Antibody Fv variants against a Caenorhabditis nuclear receptor domain-containing protein

The target, a nuclear receptor domain-containing protein from Caenorhabditis (possibly a single domain of it): MSPAFEICTVCEVRANVELRYGAVCCNACRIFFYRNFRSLDFPSECQTPGQCHDNWKWCEYCHFKKCVSAGMRPPLKYFLER

The starting Fv, with VH and VL each numbered sequentially: VH: QVQLKESGPGLVAPSQSLSITCTVSGFSFPYPEDHWVRQPPGKGLEWLGVIDFINIKTYNSALMSRVSISKDNSKSQVFLKMKSLQTDDTAMYYCARMYIFTGEDGLYTTYWGQGTSVTVSS VL: QAVVTQESALTTSPGETVTLTCRSSTGAVTTRNRANWVQEKPDHLFTGLIGGTSNRNPGVPARFSGSLIGDKAALTITGAQTEDEAIYFCALYASLVWVFGGGTKLTVL

All structures and outcomes here come from computational prediction, and none has been confirmed by experiment.

Variant 1. VH p.Ile100Asp against this target: predicted unfavorable. In the parent, here the starting Fv, this CDR-H3 isoleucine rests against target Arg73. Aspartate might seem a natural partner for arginine, but the variant yields no reliable bound arrangement. The site may need a nonpolar surface beside the arginine more than an opposite charge.

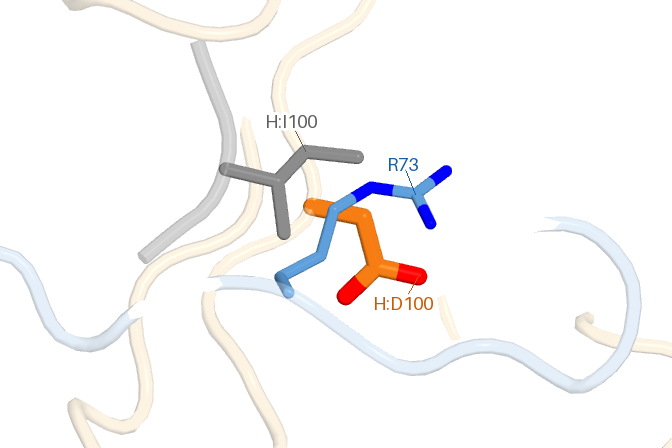
VH p.Ile100Asp beside target Arg73, with the old side chain gray, the new one orange and the target blue. These views use one predicted model apiece and draw its polar contacts as dashes; only those that persist from model to model count as bonds in the text.

Variant 2. When VH p.Pro30Gly is modeled, the complex is destabilized. The CDR-H1 proline lies against Phe79 in a target helix, while the glycine version cannot be placed with confidence. Glycine removes the ring and loosens the backbone, and either could account for the loss.

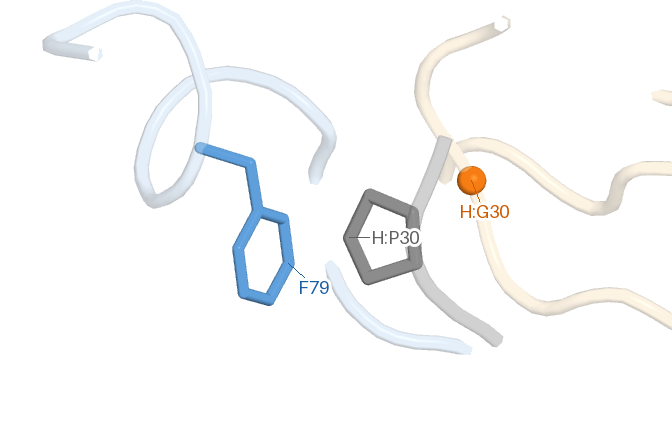
VH p.Pro30Gly, laid onto the parent's pose, with target Phe79.

Variant 3. What VH p.Thr102Tyr does to predicted binding is weaken it. This CDR-H3 threonine contacts target Tyr21 and Arg73 and hydrogen-bonds to the backbone of Arg73 and Pro74, while its own backbone pairs with that of target Pro74 and Leu76. With tyrosine, no dependable pose emerges. A long aromatic side chain probably cannot put its hydroxyl where the compact threonine does.

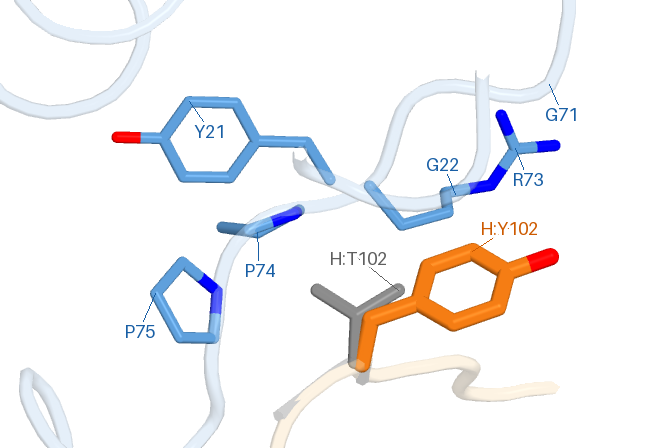
VH p.Thr102Tyr among target Tyr21, Gly22, Gly71, Arg73, Pro74 and Pro75.

Variant 4. With VL p.Arg32Ile, the Fv is expected to bind about as strongly as the parent. The CDR-L1 arginine only grazes Val24 on a target strand, and isoleucine finds no lasting contact. The position appears too peripheral for this loss of charge to matter, and the parent stays.

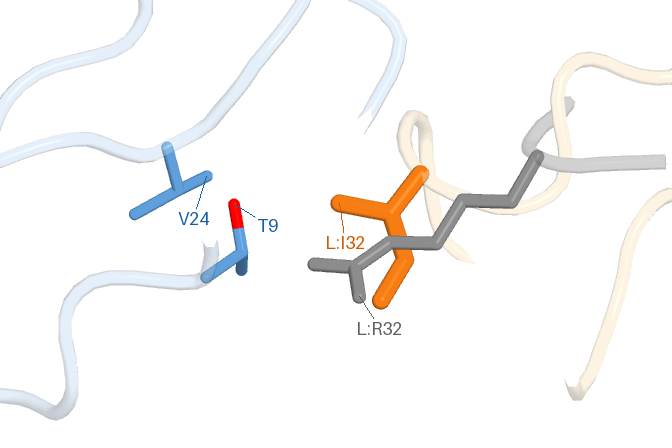
VL p.Arg32Ile with target Thr9 and Val24.

Variant 5. The predicted effect of VH p.Asn55Asp on binding is neutral. The CDR-H2 asparagine brushes target Ser44 and Tyr61, whereas aspartate holds no consistent contact. Elsewhere, target Phe79 trades VH Tyr31 and Phe101 for VH Phe29, and VH Leu107 leaves target Leu76. The added charge finds no partner, and the swap is not kept.

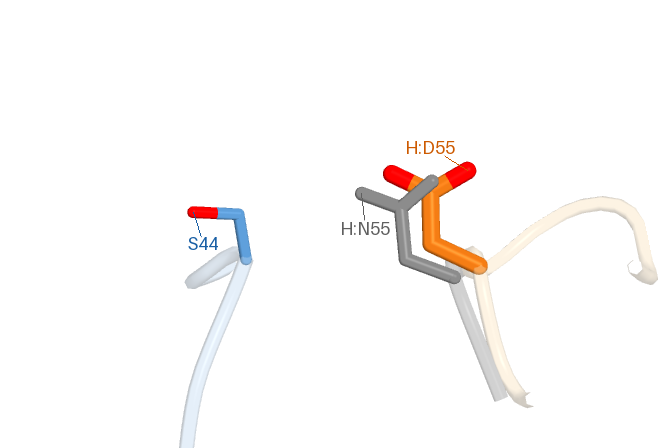
VH p.Asn55Asp with target Ser44.

Variant 6. VH p.Phe101Val against this target: computed as unfavorable. The CDR-H3 phenylalanine spreads over target Pro74, Pro75, Leu76 and Phe79, a nonpolar patch where a loop meets a helix. The valine variant has no trustworthy placement. Valine is hydrophobic too, so the likely shortfall is in reach and flat surface.

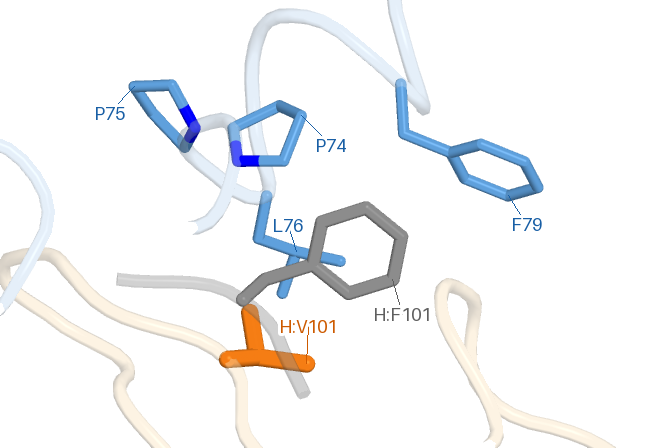
VH p.Phe101Val with target Pro74, Pro75, Leu76 and Phe79.

Variant 7. When VH p.Pro30Lys is modeled, the stability of the complex is essentially unaffected. Proline's contact with target Phe79 gives way to a hydrogen bond from lysine to the backbone of target Arg82. VH Tyr31 picks up target Phe37 and Tyr78, and VH Ile56 picks up target Tyr61, while VH Phe29 loses target Leu76 and VH Phe101 loses target Pro75. These changes seem to cancel. Proline stays, but the contrast with glycine suggests that having a side chain matters more here than having the ring.

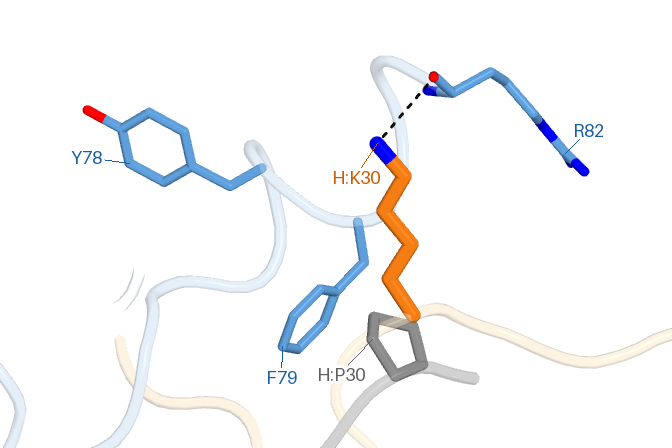
VH p.Pro30Lys with target Tyr78, Phe79 and Arg82.

Variant 8. What VH p.Phe53Leu does to predicted binding is strengthen it. In CDR-H2, phenylalanine sits against the target's helical residues Phe64 and Val68. Leucine keeps Val68 and exchanges Phe64 for the target's loop residues Arg73 and Pro74. VH Ile56 also gains target Tyr61, although VH Tyr31 loses target Phe42 and VH Leu107 eases off target Leu76. A smaller nonpolar side chain may fit better between helix and loop. This variant becomes the parent.

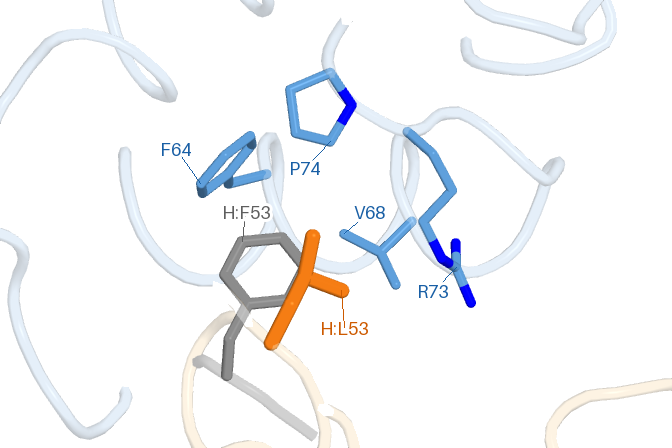
VH p.Phe53Leu with target Phe64, Val68, Arg73 and Pro74.

Variant 9. With VL p.Tyr93Asp, the Fv is expected to bind more weakly than the new parent. The CDR-L3 tyrosine makes only glancing contact with target Val68 and Ser69, and aspartate makes none that persists. So little contact hardly explains the loss. The ring may instead help support the antibody's own loops.

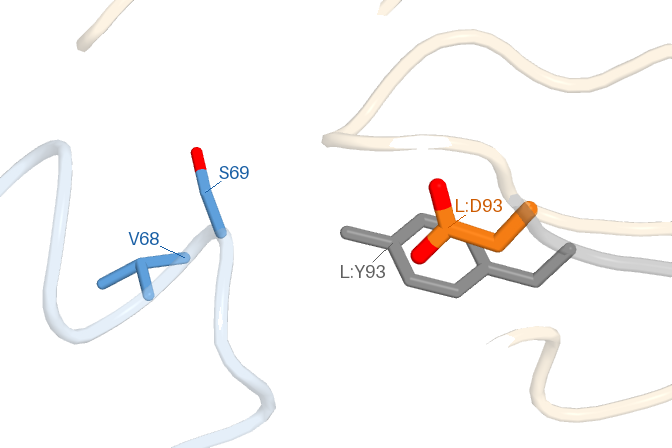
VL p.Tyr93Asp with target Val68 and Ser69.

Variant 10. The predicted effect of VH p.Ile100Leu on binding is negative. Both side chains lie against target Arg73, so the contacts do not explain the difference. Since aspartate also does worse here, isoleucine's particular shape, branched next to the backbone, may matter as well as its nonpolar character.

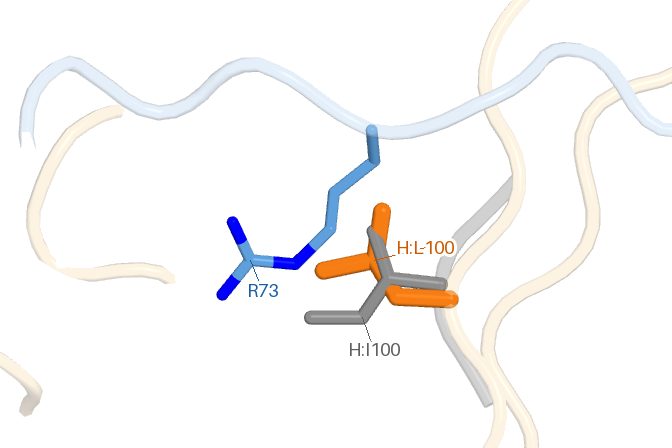
VH p.Ile100Leu with target Arg73.

Variant 11. VH p.Gly103Asp against this target: no appreciable predicted effect. The CDR-H3 glycine has no stable contact, whereas aspartate forms a salt bridge with target Arg20, hydrogen-bonds to the backbone of target Tyr21 and touches target Pro75. Next door, VH Thr102 loses a hydrogen bond to the backbone of target Pro74. That loss and the cost of stripping water from a charge may offset the gains. Glycine is retained.

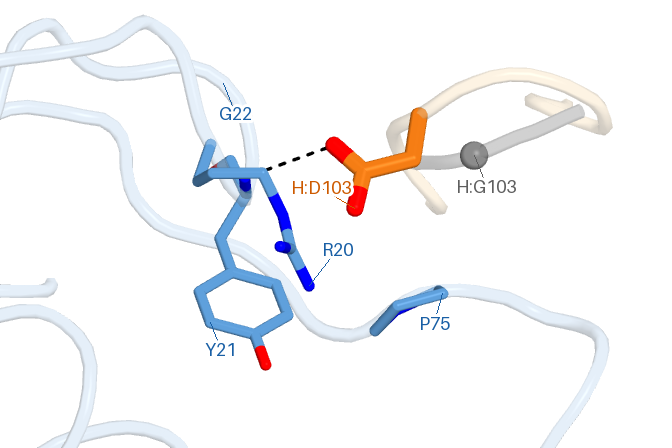
VH p.Gly103Asp with target Arg20, Tyr21, Gly22 and Pro75.

Variant 12. When VH p.Leu107Phe is modeled, the complex is about as stable as before. In this parent the CDR-H3 leucine only skims target Leu76, and the larger phenylalanine settles against it. The closer contact seems to add little, perhaps because VH Phe29 and Phe101 already cover that residue. The swap is not carried forward.

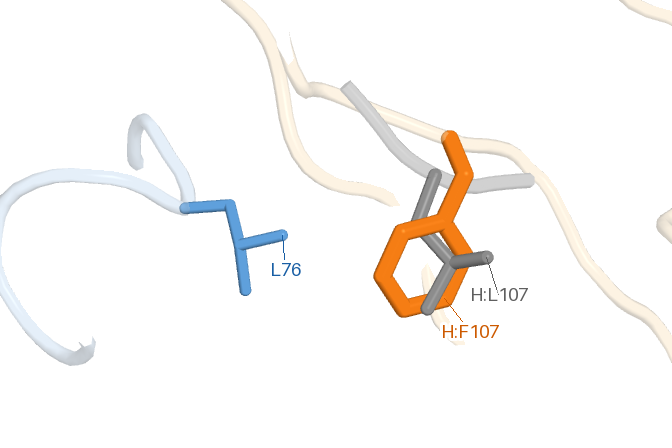
VH p.Leu107Phe with target Leu76.

Variant 13. What VH p.Ile54Lys does to computed binding is strengthen it. The CDR-H2 isoleucine contacts target Phe42, Phe64 and Val68. Lysine lies along target Phe37, Phe42 and Phe64 and hydrogen-bonds to the backbone of Phe37 and Ser39. Its hydrocarbon stem plausibly preserves the nonpolar packing while its amine reaches carbonyls beyond. In addition, VH Ile56 gains target Phe64 and VL Tyr93 bonds to the backbone of target Ser69, while VH Leu53 loses target Val68. This variant, which also carries VH Leu53, becomes the parent.

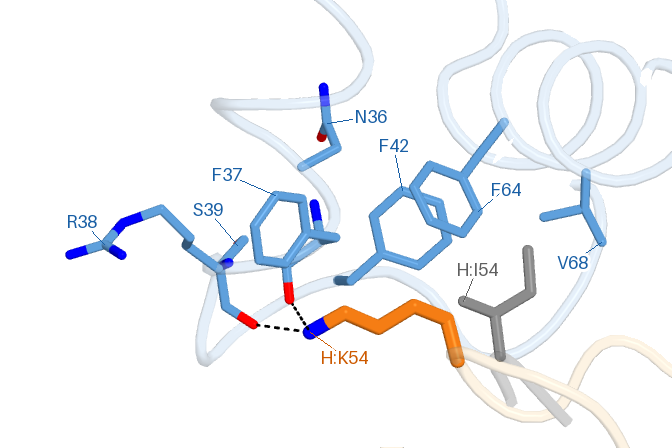
VH p.Ile54Lys with target residues including Phe37, Ser39, Phe42, Phe64 and Val68.

Variant 14. With VH p.Phe29Asp, the Fv is expected to bind far more weakly than the parent. The CDR-H1 phenylalanine leans on target Leu76, and aspartate, a poor match for leucine, keeps no steady hold on the target. Variant 7 loses the same contact without a net penalty, so the large drop may also reflect the new charge or the ring's role in shaping CDR-H1.

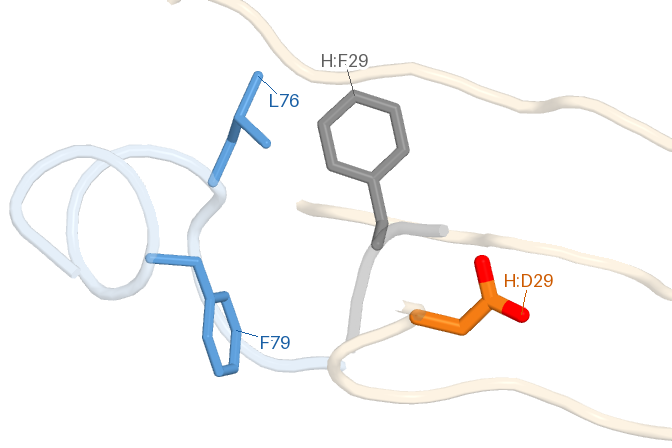
VH p.Phe29Asp with target Leu76 and Phe79.

Variant 15. The predicted effect of VL p.Ala94Pro on binding is positive. The CDR-L3 alanine has no regular contact, and proline only just reaches target Ser69 and Gly71. More changes around it: VL Ser95 now rests on target Ser69 and VH Tyr31 on target Phe64, while VL Tyr93 loses its hydrogen bonds to the backbone of target Val68 and Ser69, and VL Leu96 leaves target Lys65. Proline restricts the backbone, so the benefit may come from holding the loop in a suitable shape. The swap is kept.

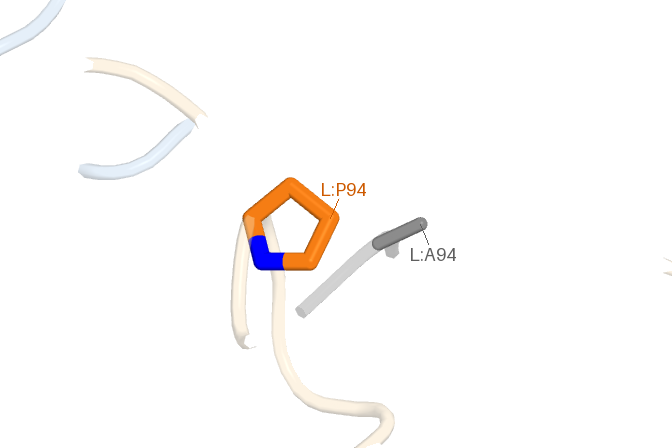
VL p.Ala94Pro, with no target residue near enough to be drawn.

The best design overall combines VH p.Phe53Leu, VH p.Ile54Lys and VL p.Ala94Pro. Its predicted binding is far better than that of the starting Fv, and its interface is modeled with moderate confidence.

Its sequence: VH: QVQLKESGPGLVAPSQSLSITCTVSGFSFPYPEDHWVRQPPGKGLEWLGVIDLKNIKTYNSALMSRVSISKDNSKSQVFLKMKSLQTDDTAMYYCARMYIFTGEDGLYTTYWGQGTSVTVSS VL: QAVVTQESALTTSPGETVTLTCRSSTGAVTTRNRANWVQEKPDHLFTGLIGGTSNRNPGVPARFSGSLIGDKAALTITGAQTEDEAIYFCALYPSLVWVFGGGTKLTVL

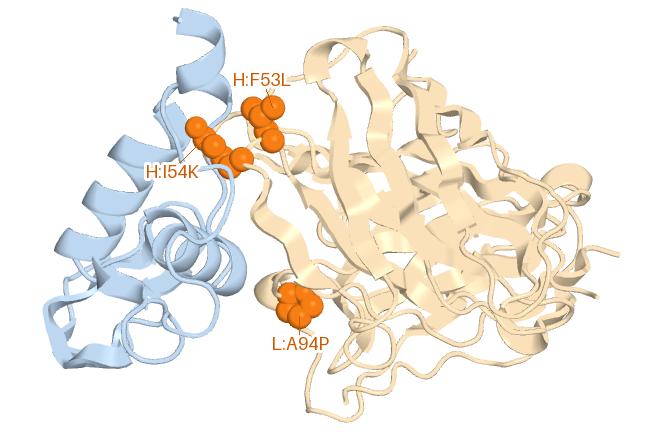
The whole final complex, with the target pale blue, the Fv pale orange and the side chains that differ from the start as orange spheres.

The predictions favor a binder that covers two adjoining target surfaces. Along the stretch from target Arg73 to Phe79, they favor a branched isoleucine at VH 100, a broad aromatic ring at VH 101 and a compact, hydrogen-bonding threonine at VH 102. CDR-H1 supports these with phenylalanine at VH 29 and proline at VH 30, where lysine is also tolerated. VH Glu33 forms a salt bridge with target Arg73, though no variant tests its worth.

On the surface around target Phe37, Phe42 and Phe64, the predictions favor a long side chain with a hydrogen-bond donor at its tip. In the final model, VH Lys54 lies against all three rings and bonds to the backbone of target Asn36 and Ser39, with VH Ile56 nearby on target Tyr61, Phe64 and Lys65. Leucine at VH 53 and proline at VL 94 are also preferred, although neither is a prominent contact in that model.

The predictions argue against aspartate at VH 29, VH 100 or VL 93, and against glycine at VH 30, leucine at VH 100, valine at VH 101 and tyrosine at VH 102. Extra contacts alone, even the salt bridge from VH Asp103 or the closer packing of VH Phe107, are no assurance of stronger predicted binding.